Designing a nanobody against a DUF937 protein

The target is a DUF937 domain-containing protein from Alcaligenaceae: MTMSLLNSVLSRAASVVLGKDQKEQATLLTAFLQAVNQYPGGINGLLEAFKQGGLGAVVQSWMSQGENLPIAPAQLQQVLGHSMVDDLVSKTGLNQDSVLNHLSSLLPVVVDKIFSQNNNTVNDSGQVDMSQVMSTVFAMLTKK

The starting nanobody, numbered sequentially along its chain: EVQLVESGGGLVQAGGSLRLSCVASGIGADLDFMAWYRQPPGNERDWVATITLHLTVYADSVKGRFTVSRDNAKNTLYLQMNSLEPEDTATYYCWDEENKIWGQGTLVTVSS

Modelled complex:
């Protein structure tokens, strides 16, 4: 069986369509997770920065079973810093408020999915598997 | 349904360049969330790069040497491969994340 024929059959079962806002969110999450991989200690190092910024309970809620505690855009900016936020603005073409608002809404769910559901998206060095990122992001964004 | 057809593969000497194309067709085809993968002989398929609306992310092994671009008017995704090494020898596939569809692949052989 040729790869083309098999791919054609599989594609009919798995189509996903995103609206404009969801496409912006998907692009931003991709840029964010890429930036996390460049952060010292990867996602683990970033989460430690949240804990040192007084948001330990919030981060812990994202990594455990139960409801995720919210984070405000201002709290997020304080932990991420100007450099990371500016990088995300540059990579996505979104303005700063859009970056922070989208991330404040999505980050609790992203961290929850990455850690509490045991999906093996993060390696021992705290690096997020970029090949799996889009699949995870699409699953989050297509839920009703 | 969406179809993807890769082309541009071939034999090239180390240090050389190739540009691969992936033409997307069919109702609903767009290039908003695409990826390039490669499968070295006897190995599993490895991620090469992902392109979203306007952001491109690369595997460390190809960063700085490979560039993804697209031409929406031609509904074509490109992979420009420069400074090729024998380790880049593989069948290259494009992947459409929205439609969950692979192309047929195009073989790239890099001789030393």
């Amino acid at each position: 069986m040729t790869m083309s024929l098999l791919n054609s059959v599989l594609s009919r079962a798995a189509s996903v369509v995103l609206g404009k806002d969801q496409k912006e969110q998907a692009t931003l999450l991709t840029a964010f997770l890429q930036a996390v991989n460049q952060y010292p200690g990867g996602i683990n190092g970033l989460l430690e920065a949240f804990k040192q910024g007084g948001l330990g309970a919030v981060v812990q809620s994202w990594m455990s079973q139960g409801e995720n505690l919210p984070i405000a855009p201002a709290q997020l900016q304080q932990v991420l810093g100007h450099s990371m936020v500016d990088d995300l603005v540059s990579k996505t073409g979104l303005n700063q408020d859009s970056v922070l608002n989208h991330l404040s809404s999505l980050l609790p769910v992203v961290v929850d999915k990455i850690f509490s559901q045991n999906n093996n998206t993060v390696n021992d060095s705290g690096q997020v598997d970029m090949s799996q990122v889009m699949s995870t992001v699409f699953a989050m964004l297509t839920k009703k | 349904e969406v179809q993807l057809v890769e082309s541009g593969g071939g034999l090239v000497q180390a240090g050389g360049s190739l540009r691969l194309s992936c033409v997307a067709s069919g109702i609903g085809a767009d290039l908003d969330f695409m990826a390039w993968y490669r499968q070295p002989p006897g190995n599993e398929r490895d991620w090469v790069a992902t392109i979203t609306l306007h952001l491109t992310v690369y595997a460390d092994s190809v960063k700085g040497r490979f560039t993804v671009s697209r031409d929406n008017a031609k509904n074509t995704l490109y992979l420009q491969m420069n400074s090729l090494e024998p380790e880049d020898t593989a069948t290259y596939y494009c992947w459409d994340e929205e439609n969950k569809i692979w192309g047929q692949g195009t073989l790239v052989t890099v001789s030393s």

Every structure and binding effect described here is predicted by computation, not measured.

1. What happens if the binder takes two CDR2 substitutions, leucine 53 to valine and valine 57 to phenylalanine? Result: The mutant ranks far worse than the starting design, which remains the incumbent, and cannot be placed reliably. Leu53 originally rests against target Lys23, while Val57 only grazes target Thr30, Gln34 and Met130. Either the shorter valine or the bulky ring could be responsible.

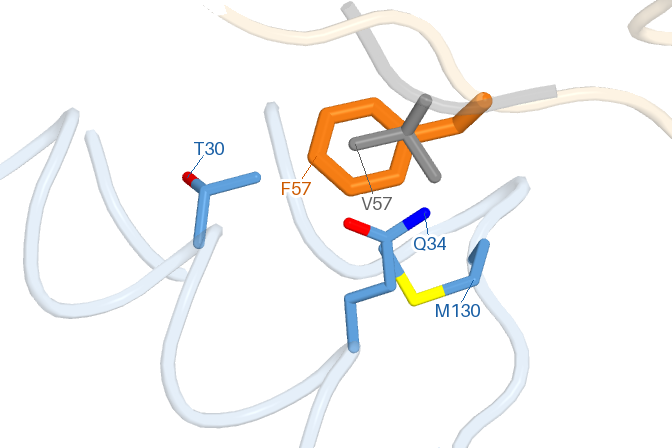
Valine 57 to phenylalanine near target Thr30, Gln34 and Met130, with the old side chain gray, the new one orange and target residues blue. In every panel, a dashed line is a polar contact in that particular model; a bond that most other predictions lack is treated as absent in the text.

2. How does phenylalanine 33 to tyrosine fare in CDR1? Result: It is expected to hurt greatly, leaving no trustworthy pose. Binder Phe33 lies against target Lys23, Ala26, Met134 and Phe138. Tyrosine adds only a hydroxyl, which may lack room or a hydrogen-bond partner in these largely nonpolar surroundings.

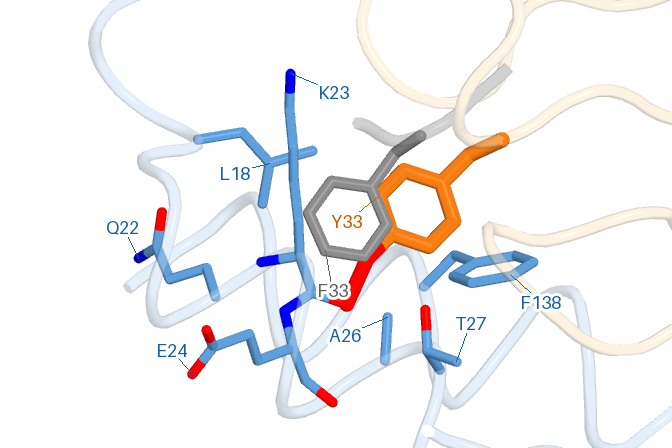
Phenylalanine 33 to tyrosine, with target residues including Lys23, Ala26 and Phe138.

3. What about leucine 55 to glycine in CDR2? Result: This mutant is predicted to bind far worse, and its position is uncertain. Binder Leu55 covers target Thr30, Ala31 and Lys91. Glycine has no side chain to do that and may also loosen the loop.

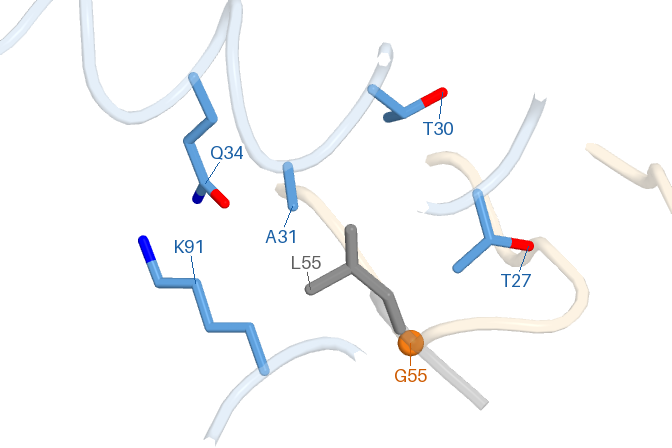
Leucine 55 to glycine, laid onto the earlier pose near target Thr30, Ala31 and Lys91.

4. What does valine 57 to alanine do on its own? Result: The mutant underperforms badly in silico, with no dependable placement. Binder Val57 merely brushes target Thr30, Gln34 and Met130, so its contacts do not explain a drop this large.

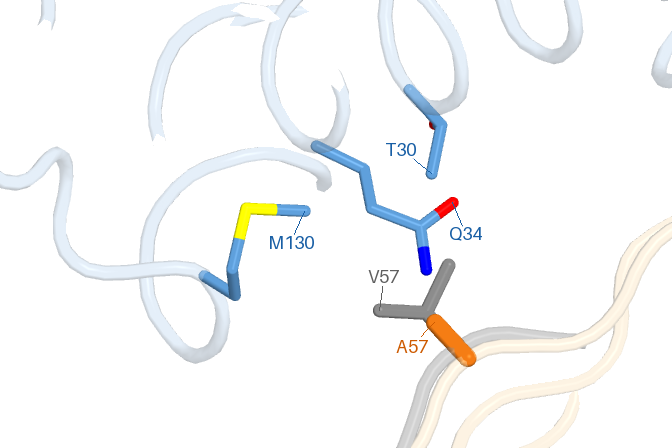
Valine 57 to alanine, laid onto the earlier pose near target Thr30, Gln34 and Met130.

5. How does leucine 55 to isoleucine compare? Result: It ranks better and becomes the incumbent. The pose shifts, and binder Ile55 keeps target Thr30 and Lys91 while trading Ala31 for Thr27. Binder Glu1 gains a backbone hydrogen bond with target Ser8, though binder Asp32 and Thr52 stop packing against target Lys23 and Thr27, respectively. Isoleucine retains the hydrophobic bulk but branches nearer the backbone, which may fit this helix face more closely.

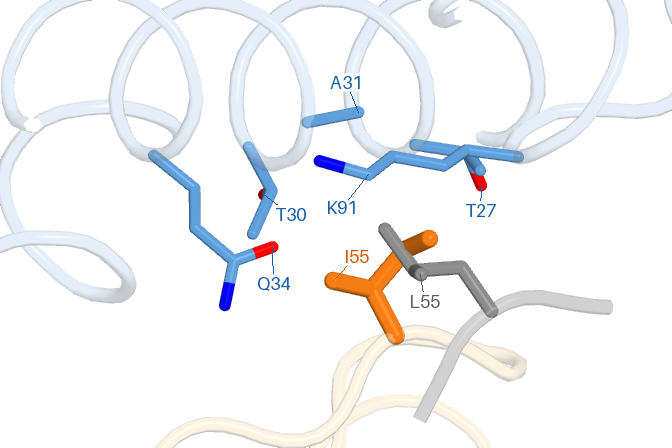
Leucine 55 to isoleucine beside target Thr27, Thr30, Ala31 and Lys91.

6. With Ile55 in place, what follows from threonine 52 to isoleucine in CDR2? Result: The substitution is expected to help, and it is kept. Binder Thr52 rests on target Ala26, whereas Ile52 also reaches Thr30 and Met134. A larger, wholly nonpolar side chain probably fills the space between these helical segments better. Nearby, binder Thr50 picks up target Val133, binder Leu53 meets target Thr27, and binder His54 hydrogen-bonds to the backbone of target Thr92. The bond to target Ser8 disappears.

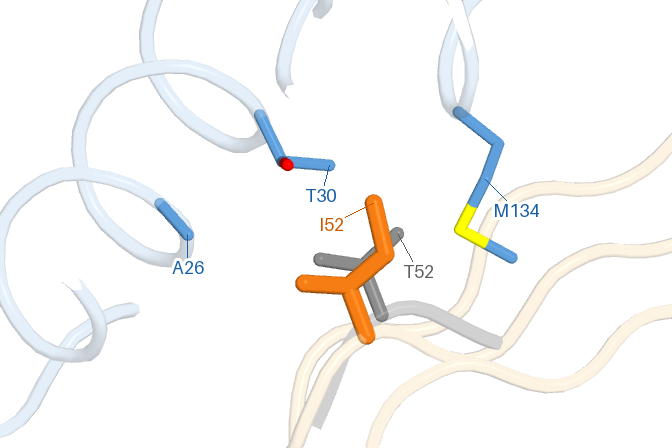
Threonine 52 to isoleucine among target Ala26, Thr30 and Met134.

7. What is the effect of leucine 53 to serine? Result: The mutant ranks far below the incumbent. Binder Leu53 lies across target Lys23 and Thr27, but the small, polar serine only skims Thr27. The binder moves, and its Phe33 and Ile52 both lose target Met134. This suggests that a long nonpolar side chain at 53 helps hold the incumbent's pose.

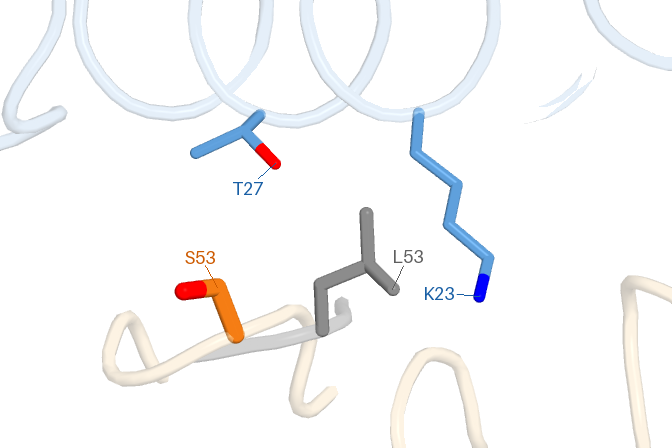
Leucine 53 to serine beside target Lys23 and Thr27.

8. How does phenylalanine 33 to tyrosine fare alongside Ile52 and Ile55? Result: Predicted binding is again far worse, and no clear pose emerges. Binder Phe33 now nestles among target Leu18, Ala26, Met134 and Phe138, an oily setting where burying a hydroxyl is likely to be costly.

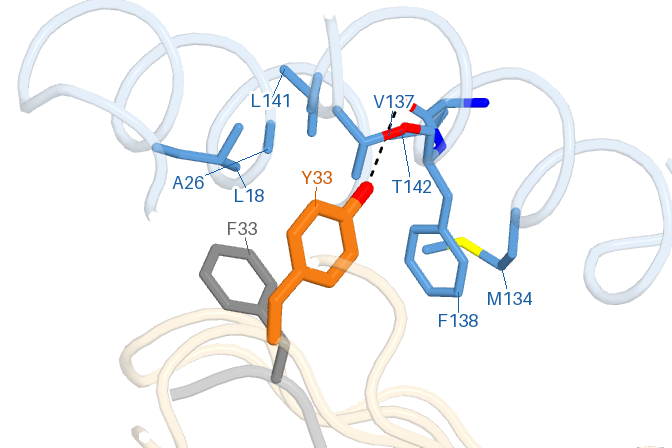
Phenylalanine 33 to tyrosine among target Leu18, Ala26, Met134 and Phe138.

9. What if leucine 53 to isoleucine is paired with valine 57 to alanine? Result: The mutant outperforms the incumbent in silico, so both substitutions carry forward. Binder Ile53 keeps leucine's contacts with target Lys23 and Thr27. Binder Val57 has by now settled against target Gln34 and Met130, which alanine scarcely reaches. Binder Glu97 gains target Ser135, while the Val133 contact and the hydrogen bond to Thr92 on the target are lost. The contacts do not clearly explain the gain, and neither substitution can be credited alone. Ala57 fared badly in the starting design, so its effect seems to depend on context.

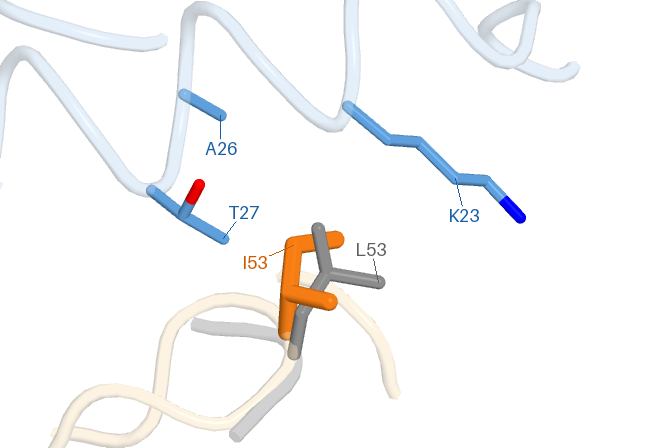
Leucine 53 to isoleucine beside target Lys23, Ala26 and Thr27.

10. What does glutamate 97 to proline do in CDR3? Result: It is expected to hurt severely. Binder Glu97 lies along target Met134, Ser135 and Phe138, while Pro97 touches Phe138 and Leu141 in an altered pose. Binder Asp32 loses its salt bridge to target Lys23, and binder Phe33 leaves target Leu18 and Ala26. Proline's short, rigid ring may favor a different seating of the binder.

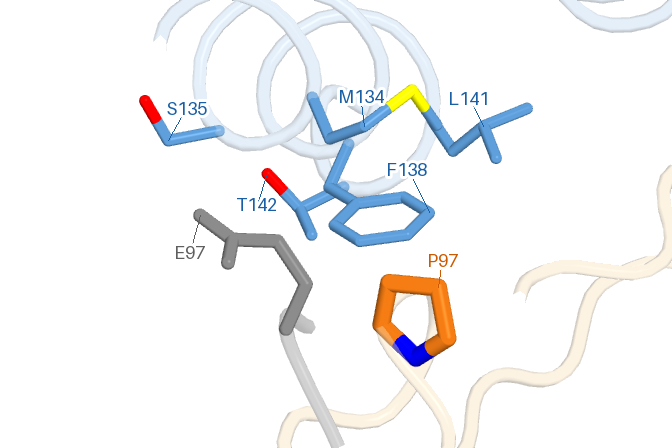
Glutamate 97 to proline near target Met134, Ser135, Phe138 and Leu141.

11. With Ile53 and Ala57 present, where does phenylalanine 33 to tyrosine land? Result: Once more it ranks far worse, without a credible pose. Binder Phe33 still sits among target Leu18, Ala26, Met134 and Phe138, and the repeated result suggests that the hydroxyl itself is the problem.

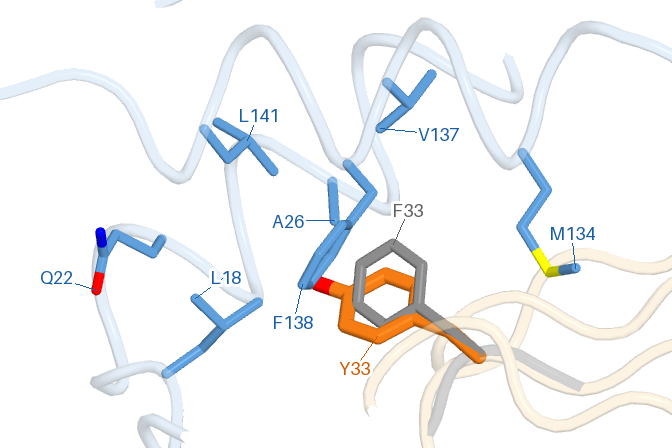
Phenylalanine 33 to tyrosine, laid onto the earlier pose among target Leu18, Ala26, Met134 and Phe138.

12. And isoleucine 53 to serine? Result: In silico, the mutant underperforms by a wide margin. Binder Ser53 gives up target Lys23 and hardly reaches Thr27. As the pose changes, binder Phe33 loses target Leu18 and Met134, so the missing bulk appears to unsettle packing beyond its own position.

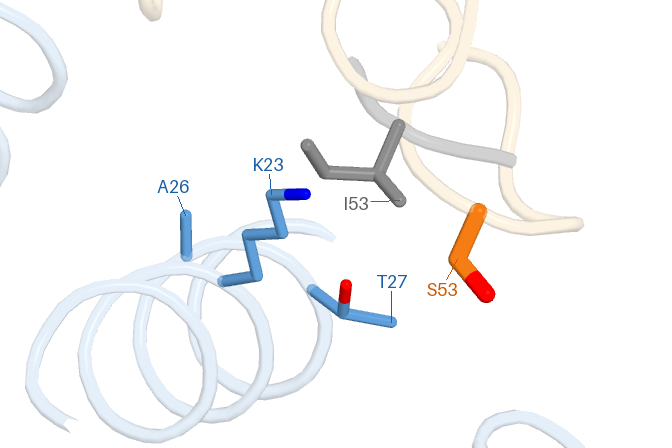
Isoleucine 53 to serine beside target Lys23, Ala26 and Thr27.

13. What happens when isoleucine 53 to serine and glutamate 97 to proline come together? Result: The mutant ranks about level with the incumbent, which stays. In a shifted pose, binder Ser53 rests on target Thr27, and binder Pro97 meets target Phe138 and Leu141 and makes a backbone hydrogen bond with Thr142. Binder Asp30 takes over from Asp32 in pairing with target Lys23. Each substitution alone ranks far worse, so together they may support an alternative arrangement.

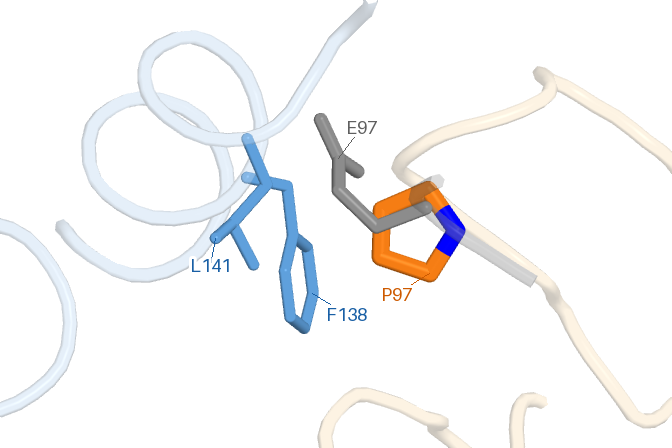
Glutamate 97 to proline near target Phe138 and Leu141, with the old binder laid onto the new pose.

14. How does phenylalanine 33 to isoleucine compare? Result: The mutant is predicted to bind worse. Binder Ile33 retains target Leu18, Met134 and Phe138 but misses Ala26. Binder Asp30 gains a salt bridge to target Lys23, while binder His54 loses target Thr27. Being hydrophobic is apparently not enough here, and the ring's reach may matter.

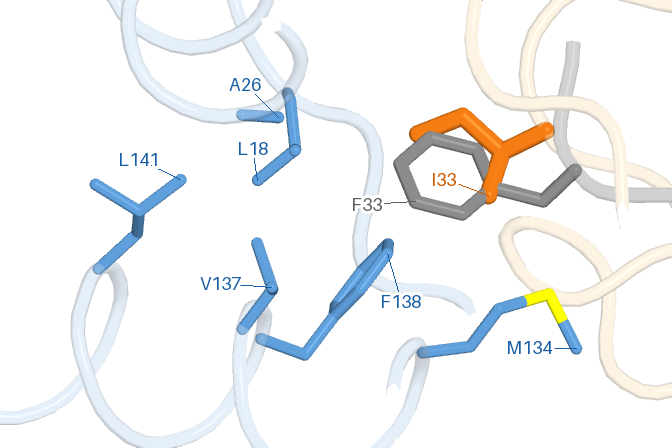
Phenylalanine 33 to isoleucine among target Leu18, Ala26, Met134 and Phe138.

15. What comes of isoleucine 52 to glutamine? Result: It ranks far worse, and the binding mode is unresolved. Binder Ile52 fits against target Ala26, Thr30 and Met134, where a longer side chain with a polar amide probably struggles to find room and hydrogen-bond partners.

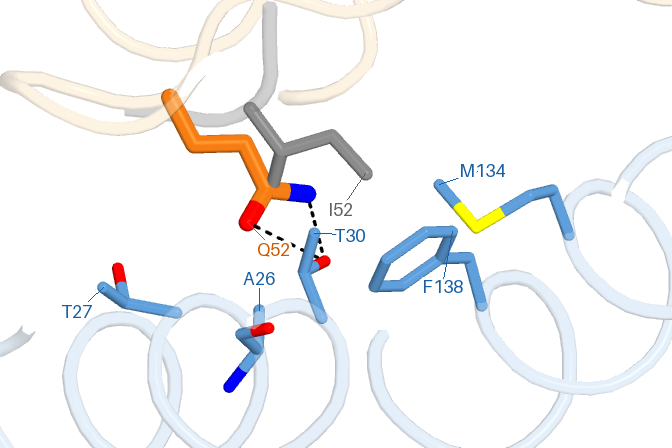
Isoleucine 52 to glutamine near target Ala26, Thr30 and Met134.

16. What if CDR1 takes both aspartate 32 to tryptophan and phenylalanine 33 to isoleucine? Result: The pair is expected to hurt greatly and yields no reliable complex. Tryptophan cannot reproduce the salt bridge from binder Asp32 to target Lys23. Since Ile33 alone costs less, the lost charge or added bulk at 32 probably deepens the drop.

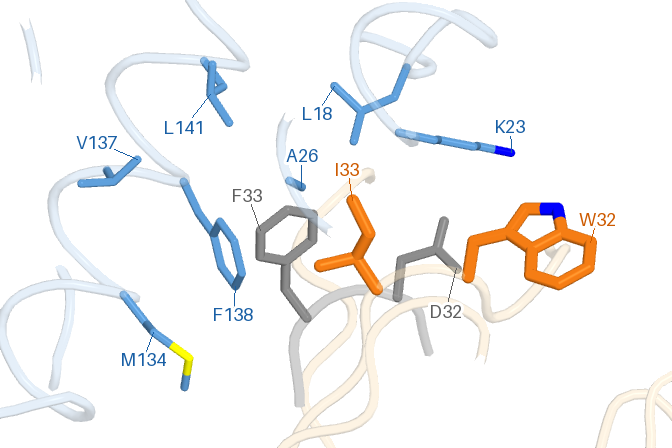
Aspartate 32 to tryptophan and phenylalanine 33 to isoleucine near target Leu18, Lys23, Met134 and Phe138.

17. How does phenylalanine 33 to leucine fare? Result: The mutant ranks far worse. Like isoleucine, binder Leu33 holds target Leu18, Met134 and Phe138 but not Ala26. Binder Ile53 also loses target Thr27, and binder Glu98 loses target Phe138. The contacts do not clearly show why leucine costs more than isoleucine.

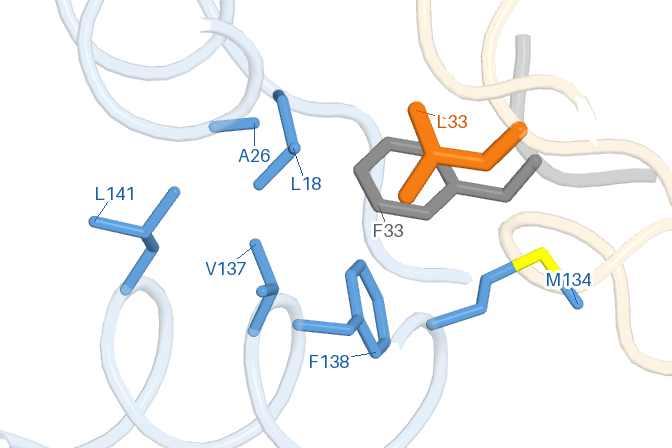
Phenylalanine 33 to leucine among target Leu18, Ala26, Met134 and Phe138.

18. What is the effect of glutamate 97 to lysine? Result: Predicted binding is far worse, with no convincing placement. Binder Glu97 lies against uncharged target residues, Met134, Ser135 and Phe138, so no broken salt bridge accounts for this. Lysine's length or reversed charge may be responsible.

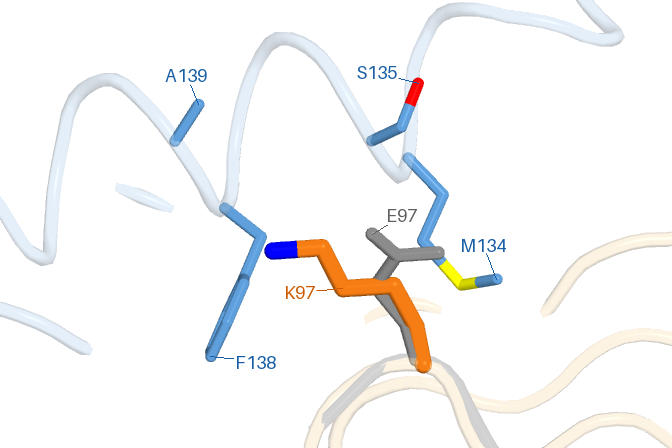
Glutamate 97 to lysine, laid onto the earlier pose near target Met134, Ser135 and Phe138.

The best design overall is mutant 9, carrying Ile52, Ile53, Ile55 and Ala57. It ranks far better than the start, and its interface is predicted with confidence.

Its sequence is: EVQLVESGGGLVQAGGSLRLSCVASGIGADLDFMAWYRQPPGNERDWVATIIIHITAYADSVKGRFTVSRDNAKNTLYLQMNSLEPEDTATYYCWDEENKIWGQGTLVTVSS

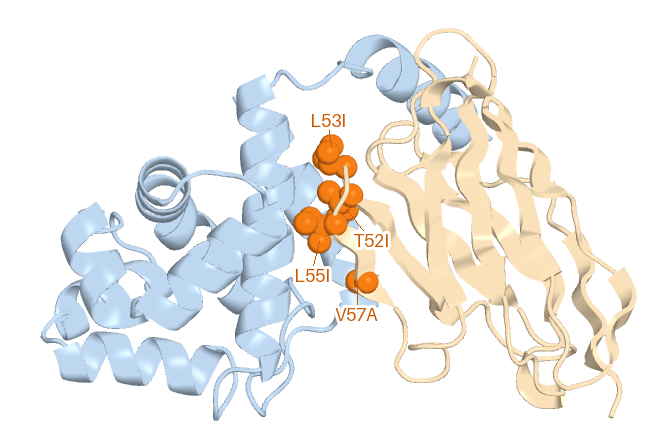
The final complex, with the target pale blue, the binder pale orange and side chains that differ from the start as orange spheres.

For this target, the predictions favor closely fitted nonpolar side chains against a mostly helical surface. Binder position 33 prefers phenylalanine, set among target Leu18, Ala26, Met134 and Phe138. In CDR2, Ile52 spans target Ala26, Thr30 and Met134, Ile53 covers target Lys23 and Thr27, and Ile55 covers target Thr27 and Thr30. Around this core, the favored design keeps binder Asp32 paired with target Lys23, and binder Glu97 along target Met134, Ser135 and Phe138. Binder Trp47 rests on target Met130 and Ser131, and binder His54 hydrogen-bonds to the backbone of target Lys91, though neither is varied here.

The predictions disfavor tyrosine, leucine or isoleucine at binder position 33, glutamine at 52, glycine at 55 and lysine at 97. Serine at 53 and proline at 97 are each expected to hurt alone and only break even together. Alanine at 57 likewise appears to depend on its neighbors, so each substitution is best judged in the design that will carry it.